Minibinder substitutions against translation initiation factor IF-3

A protein surface that mixes hydrophobic side chains with charged groups and open loops poses a chemical problem: a binder must cover the greasy parts without stripping water from polar groups and leaving them unpaired. This site on translation initiation factor IF-3, from the Patescibacteria group, presented such a mixture. The structures and binding effects described here, however reasonable, were computed and not measured.

Target sequence: MSTQSFRVNHQISAKQVRLLREDGTQIGVVSRDEALSQGRESGLDAVEIAPMASPPVVKLIDYKKFLYQLAKKERESKASQKKVDLKEVRLTPFMAENDFQVKINRAREFLTDGHKLRVTIKFVGRQLTHREFGPQLMDKTIAALADMSAVDQTGKWFGKQFQATLTPVKKTKPRSNETKDSQVSPQEV

Starting two-helix minibinder: SREEFVRMWERKIRILKRKQKKLHEAVNEGHEKGTISPPKMVIAFGIMEEIPISIVILQRTIAAQ

Predicted structure:
Amino acid sequence: MSTQSFRVNHQISAKQVRLLREDGTQIGVVSRDEALSQGRESGLDAVEIAPMASPPVVKLIDYKKFLYQLAKKERESKASQKKVDLKEVRLTPFMAENDFQVKINRAREFLTDGHKLRVTIKFVGRQLTHREFGPQLMDKTIAALADMSAVDQTGKWFGKQFQATLTPVKKTKPRSNETKDSQVSPQEV
Amino acid sequence: SREEFVRMWERKIRILKRKQKKLHEAVNEGHEKGTISPPKMVIAFGIMEEIPISIVILQRTIAAQ
């Protein structure tokens, strides 16, 4: 619907505002005109930082500096943002245990990074006479990743391949009384 | 997918708006009763500034999709 911009100075329509100093301390609830006057006296702009509050919150700050800091935070947020992707780990039904553990470790890396994981078990030749090994190996794989994943799509055959999809989850520790509500990471605020 | 990301960002915005509403109510109550310490007030106003900034950044991220 709309991209929100911050109203500045005469763009502020509210008759009264909660005015903050540049350091974030409250001056008080004042008229819009008083907020603008204090901005001029300090060489600062009145920026409506919280328009949805009652009264709206206005901060005295250099508007160009404010916009520069906002753009910088936006670039940093985009640069540090991890996109959720679909990663794949491929198995064979009779693979050696060492090879299996290598694949599990790779799967753990993908899940730790927050990606969805497709596990594909490919059958070739005479292996197709033992299709029961598809679900069996998949169950072993899901169990090996159960501490950090949940099944998104259960196992299904697609030709010679048996596939399932896992999604990362954060499991609670045995000392669960620490937090019962959803957590907001410091990076989100 | 693009749509999953948009829904995720929209959910984060809704959470932030609820947090903002609760914070505003707490500040108004504390101001009326005089029960919020000065250091707590500075922290609260800092959060009141940061939440709209975070919302704007998320809104721009959605619009760029």
């Amino acid at each position: 619907m709309s991209t929100q911009s911050f109203r500045v100075n005469h763009q502020i329509s509210a008759k009264q505002v909660r005015l903050l100093r540049e350091d974030g301390t409250q001056i008080g609830v004042v008229s819009r005109d008083e907020a603008l006057s204090q901005g001029r006296e300090s060489g600062l702009d009145a920026v409506e930082i919280a328009p949805m509050a009652s009264p709206p919150v206005v901060k005295l700050i250099d508007y160009k500096k404010f916009l520069y800091q906002l753009a910088k935070k936006e670039r940093e947020s985009k640069a540090s943002q991890k996109k959720v992707d679909l990663k794949e780990v491929r198995l064979t039904p009779f693979m050696a245990e060492n090879d299996f553990q290598v694949k599990i470790n790779r799967a753990r890396e993908f899940l730790t990074d927050g990606h969805k994981l497709r596990v594909t078990i490919k059958f070739v030749g005479r292996q197709l006479t033992h299709r029961e090994f598809g679900p069996q190996l998949m169950d072993k794989t899901i169990a090996a990743l159960a501490d950090m994943s949940a099944v998104d799509q259960t196992g299904k055959w697609f030709g010679k391949q048996f596939q399932a999809t896992l999604t990362p989850v954060k499991k609670t520790k045995p000392r669960s009384n620490e937090t019962k509500d959803s957590q907001v990471s410091p990076q989100e605020v | 997918s693009r749509e999953e990301f948009v829904r995720m960002w929209e959910r984060k915005i809704r959470i932030l708006k609820r947090k903002q509403k609760k914070l505003h109510e707490a500040v108004n109550e504390g101001h009326e009763k005089g029960t919020i310490s000065p250091p707590k007030m500075v922290i609260a106003f800092g959060i009141m500034e940061e939440i709209p900034i975070s919302i704007v950044i998320l809104q721009r991220t959605i619009a760029a999709q």

Each step altered the reference, meaning the best design up to that point. Substitutions always refer to the binder.

Step 1 made E50F+R60L. Binder E50 had no lasting contact, while R60 formed a salt bridge with target E74. Predicted affinity fell sharply. The variant could not be placed reliably on the target, so there were no contacts to show which substitution was responsible.

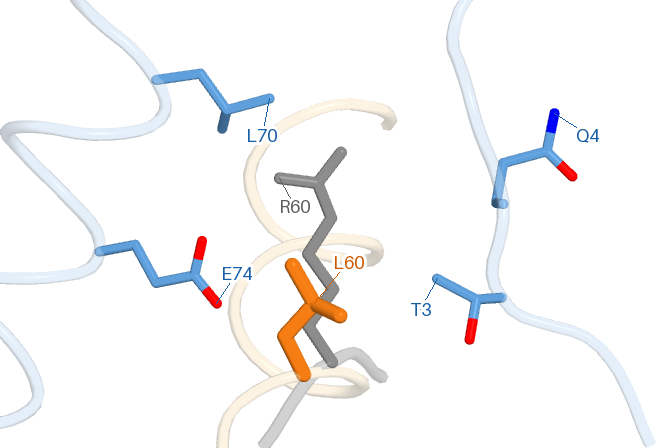
R60L overlaid on the earlier pose near target L70 and E74, with the old side chain gray, the new one orange and target residues blue. These views use one predicted model apiece and draw its polar contacts as dashes; only those that persist from model to model count as bonds in the text.

Step 2 tried F5R+T61F. Binder F5 rested against target V84, and T61 grazed target Q81. The variant was a better predicted binder and became the reference. In a shifted pose, F61 lay against target S77 and K78, and binder W9 gained a hydrogen bond to target Q81. These additions may have outweighed repulsion between the new R5 and target K83.

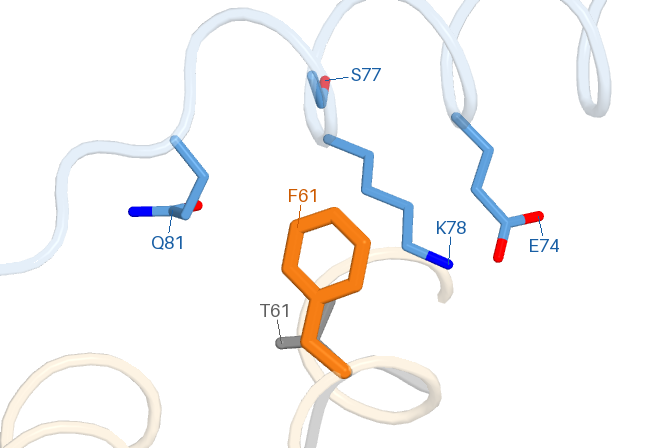
T61F beside target S77, K78 and Q81.

Step 3 introduced R5E+H24L. Binder R5 sat near the like-charged target K83, and H24 contacted target M52 and A53. This design was inferior by the score. E5 found no partner, L24 kept only target A53, and hydrogen bonds from binder W9 and N28 disappeared. Losing them perhaps cost more than relieving the repulsion saved.

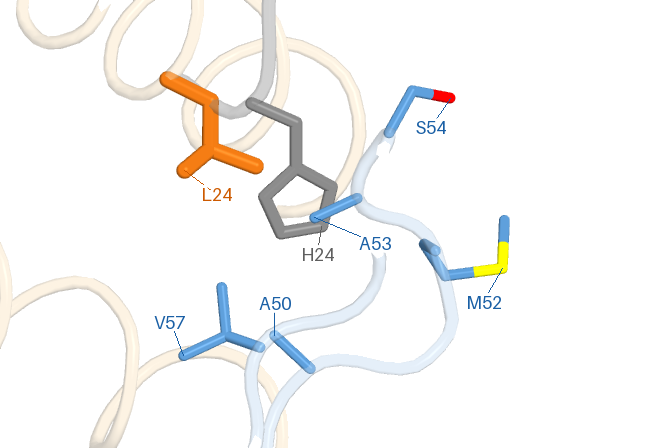
H24L with target M52, A53 and S54.

In step 4, E4D+I57F changed a glutamate that brushed target V84 and an isoleucine seated against target L70, K73 and E74. The result was expected to be a much weaker binder, and no dependable pose emerged. A rigid ring may have been too bulky against the target helix, although its effect was not separated from that of E4D.

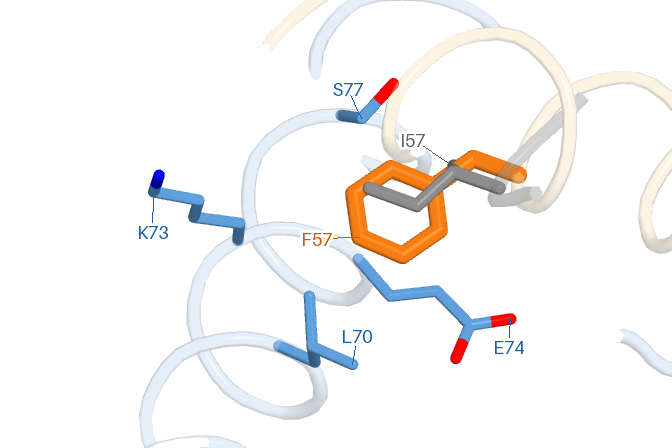
I57F among target L70, K73, E74 and S77.

Step 5 combined R5S+I62W, removing the positive charge near target K83 and enlarging an isoleucine with no regular partner. Predicted affinity dropped steeply. Neither new residue engaged the target. Binder W9 lost its hydrogen bond, but E50 gained a salt bridge to target K73 and packing increased elsewhere, so the contacts did not explain so large a fall.

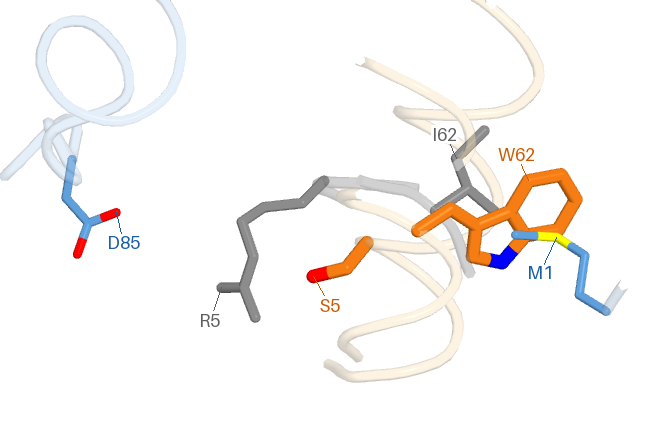
R5S+I62W with target M1 and D85.

Step 6 tested H24G+H31E. Binder H24 lay on target M52 and A53, while H31 only just reached target R18 and Q26. Predicted affinity rose greatly, and both substitutions were carried forward. The binder repositioned, with E31 forming a salt bridge to target R18 and a hydrogen bond to target Q26. Binder G24 made no steady contact. The carboxylate probably suited the arginine, and removing the ring at position 24 may have let the helix settle, but neither change was tested alone.

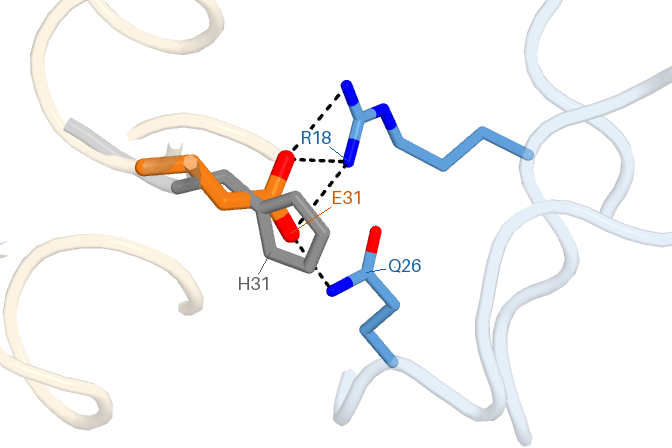
H31E with target R18 and Q26.

Step 7 made M41K+E49M. Binder M41 skimmed target R18 and Q26, and E49 touched target I49 while pairing with target K59. The variant was far inferior by the score. K41 had no stable contact, M49 lay against target L20, I49 and K59, and the pose moved, costing binder V42 and P52 some packing. Leaving the target lysine without a polar partner was one plausible cause, and adding positive charge near target R18 was another.

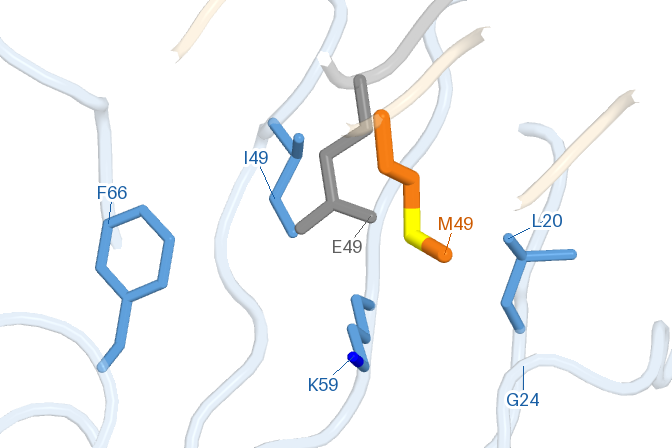
E49M near target L20, I49 and K59.

Step 8 brought in P52Y+F61Y. Binder P52 contacted target F6 and A50, and F61 contacted target S77, K78 and Q81. This variant was expected to be a stronger binder and became the reference. Y52 nestled against target F6, I49 and P51 and hydrogen-bonded to the backbone of target S5. Y61 hydrogen-bonded to target S77 and the K78 backbone, while binder Q20 newly engaged target A50 and M52. Tyrosine likely suited these mixed surfaces by offering both a ring and a hydroxyl, though the share due to each substitution was unknown.

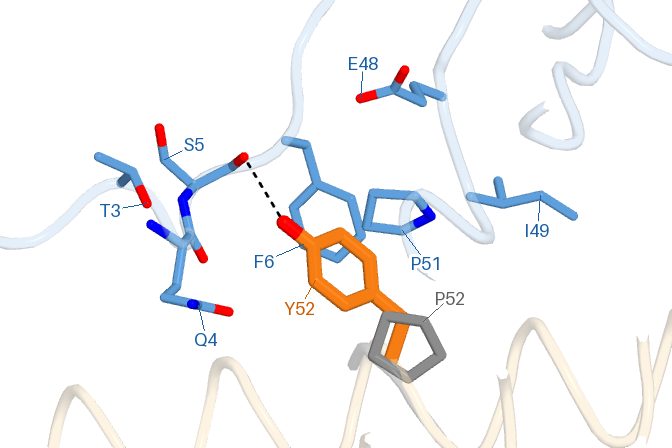
P52Y with target S5, F6, I49 and P51.

In step 9, R5K+R60K replaced one arginine that grazed target D85 and another that paired with target E74. Predicted affinity was essentially unchanged, and the reference stayed. K5 remained peripheral, while K60 kept the salt bridge and touched target T3, suggesting that either positive side chain could serve.

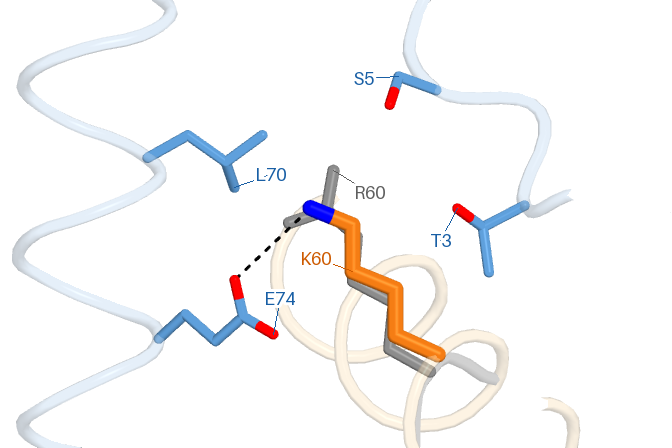
R60K with target T3 and E74.

Step 10 tried Q20V+V27Q. Binder Q20 lay against target A50 and M52 and hydrogen-bonded to the M52 backbone, whereas V27 scarcely met target R18. This was a far poorer predicted binder. V20 retained only packing with target M52, Q27 found no partner, and the shifted pose lacked the salt bridge from binder E50 to target K73. Valine may have been too short, and its branching is unfavorable in helices, but V27Q could also have contributed.

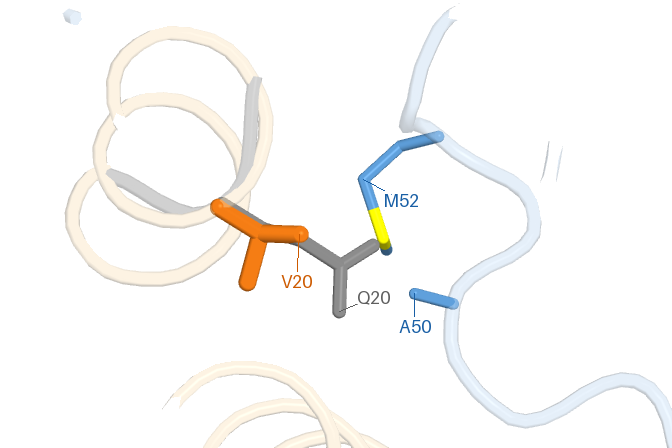
Q20V near target A50 and M52, with the old binder overlaid on the new pose.

Step 11, Q20L+I57K, changed the same glutamine along with the isoleucine lying on target L70, K73 and E74. The variant was level with the reference by the score and was not kept. L20 covered target A50, M52 and A53, while K57 merely brushed target E74. Leucine's packing may have made up for the missing hydrogen bond, or masked a loss at position 57.

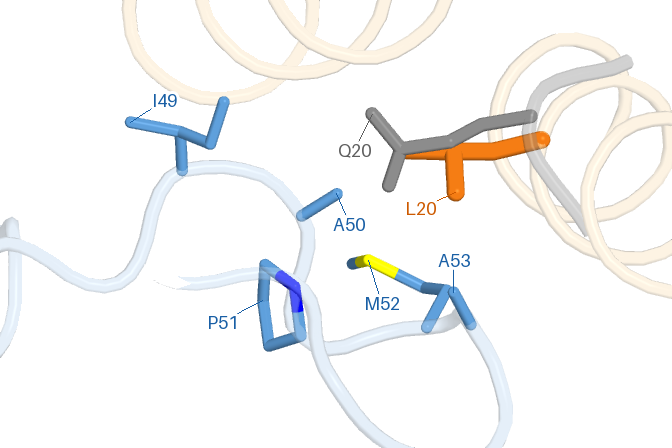
Q20L beside target A50, M52 and A53.

Step 12 paired R5E+V42K. Binder R5 had marginal contact with target D85, and V42 rested on target G24 and T25. Predicted affinity held steady, leaving the reference in place. E5 made no lasting contact, while K42 still touched target G24 and hydrogen-bonded to the backbone of target D23. This loop apparently accepted a long polar neighbor as well as a small hydrophobic one.

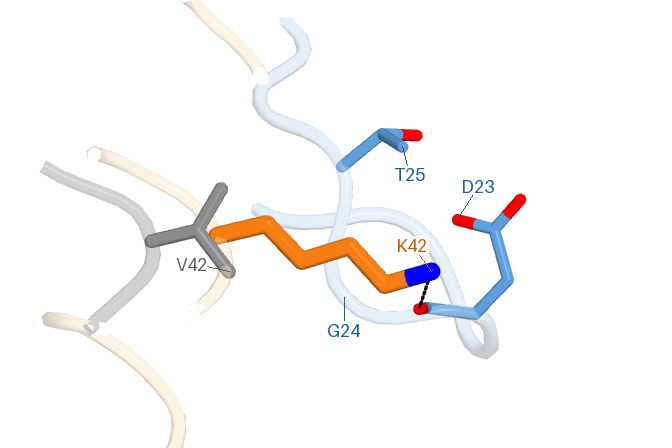
V42K beside target D23, G24 and T25.

Step 13 introduced K17R+R60I. Binder K17 leaned on target M52, and R60 paired with target E74. The result was a comparable predicted binder and was set aside. R17 preserved the methionine contact, but I60 only skimmed target Q4 and E74. The salt bridge therefore seemed dispensable here, which cautioned against blaming its loss alone for step 1.

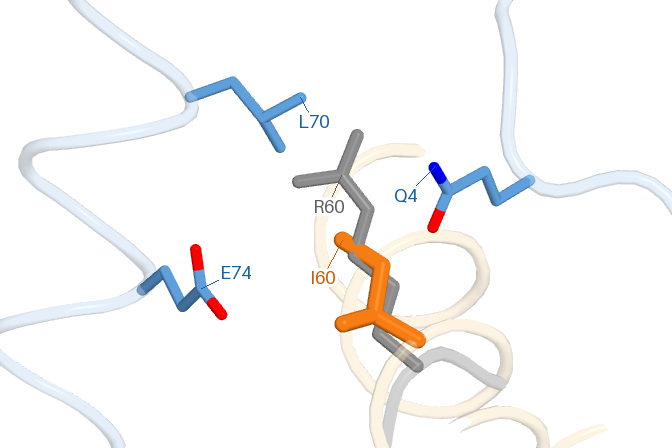
R60I with target Q4, L70 and E74.

Step 14 enlarged two valines through V27L+V56W. The first grazed target R18 and the second contacted target F6. Predicted affinity hardly moved, so neither substitution was retained. L27 stayed marginal, whereas W56 spread over target F6, L70 and E74 and hydrogen-bonded to the backbone of target Q4. The cost of accommodating tryptophan may have offset its added contacts.

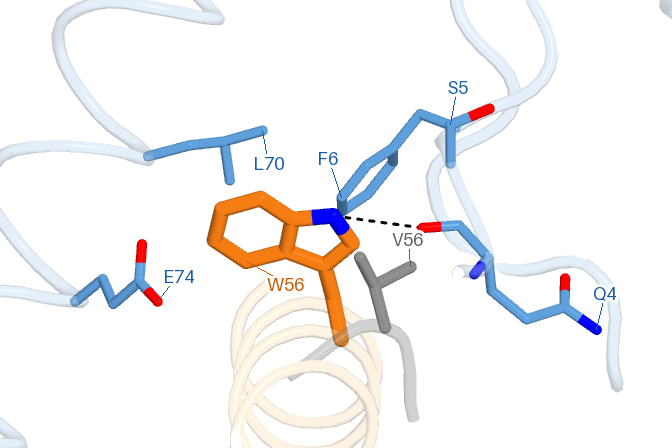
V56W among target Q4, F6, L70 and E74.

Step 15 made K17M+E49Q. Binder K17 touched target M52, while E49 touched target I49 and formed the salt bridge with target K59. The variant was expected to bind about as well, and the reference stood. M17 kept the methionine contact, and Q49 lay against target I49 and F66 while hydrogen-bonding to target K59. A neutral polar partner appeared sufficient for that lysine.

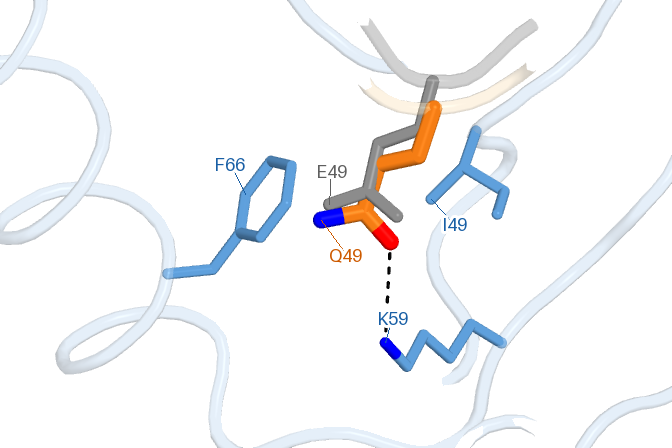
E49Q with target I49, K59 and F66.

In step 16, G24M+E49F replaced a glycine just within reach of target A53 and the glutamate paired with target K59. Predicted affinity fell. M24 contacted target M52 and A53, and F49 contacted target I49, K59 and F66, but binder Q20 and N28 lost their hydrogen bonds to the target backbone. Bulk at position 24 may have disturbed the fit against that loop, and phenylalanine offered the lysine no hydrogen bond.

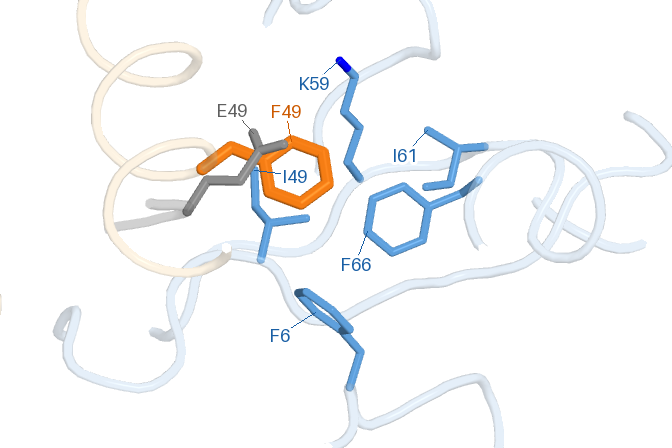
E49F near target I49, K59 and F66.

Step 17 combined R5E+R60K, changing the arginines that brushed target D85 and paired with target E74. The design was equivalent by the score and was not adopted. E5 had no regular partner, and K60 maintained the salt bridge. Charge at position 5 probably mattered little in this pose.

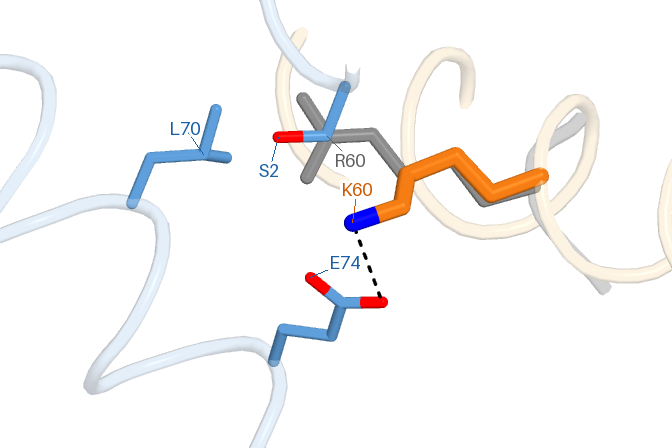
R60K beside target S2, L70 and E74.

Step 18 tested N28H+E49Q. Binder N28 hydrogen-bonded to target R18 and the S54 backbone, and E49 engaged target I49 and K59. Predicted affinity stayed about the same, as did the reference. H28 made only glancing contacts, while Q49 again hydrogen-bonded to target K59. The asparagine's bonds thus seemed inessential in this setting.

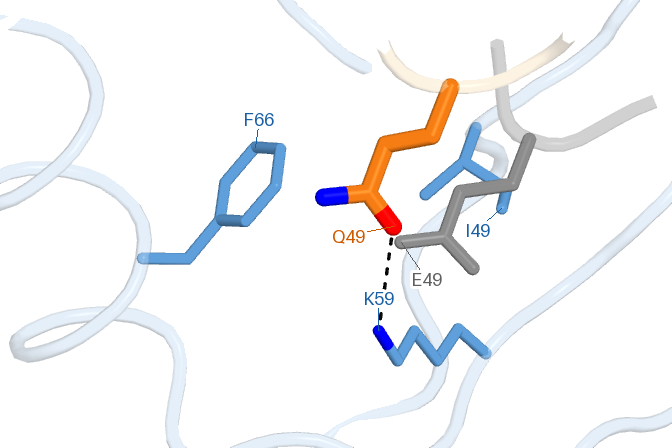
E49Q alongside target I49, K59 and F66.

The best design was the reference from step 8, carrying F5R+H24G+H31E+P52Y+T61Y relative to the start. It was expected to be a much stronger binder than the starting design.

Its sequence: SREERVRMWERKIRILKRKQKKLGEAVNEGEEKGTISPPKMVIAFGIMEEIYISIVILQRYIAAQ

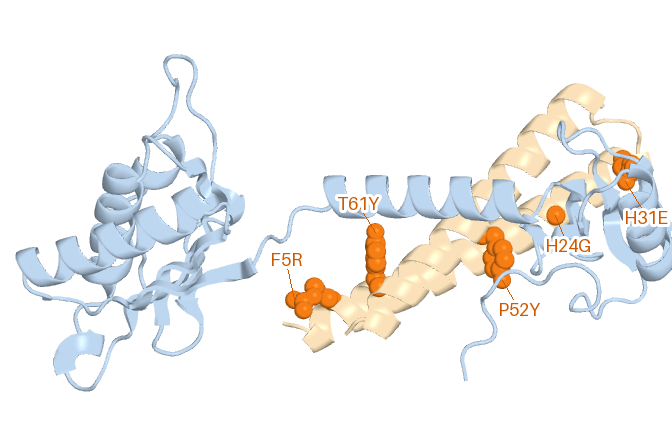
The final complex, with the target pale blue, the binder pale orange and side chains that differ from the start as orange spheres.

Overall, the predictions favored a hydrophobic second helix accompanied by well-placed polar groups. Binder F45 covered target R18, L20 and Q26, while I53, V56 and I57 together covered target F6 and the helix around target L70. The preferred design added tyrosines at positions 52 and 61 for both packing and hydrogen bonding, glutamate at 31 facing target R18, and glycine at 24. Position 49 did best with glutamate or glutamine as a partner for target K59, and position 20 with glutamine or leucine reaching target A50 and M52. Binder positions 5, 17, 28, 42, 56 and 60 tolerated some variation in the best design.

Because substitutions came in pairs, these preferences remained inferences. Within that limit, the predictions argued against bulky side chains at binder position 24, purely hydrophobic ones at 49, valine at 20 and phenylalanine at 57.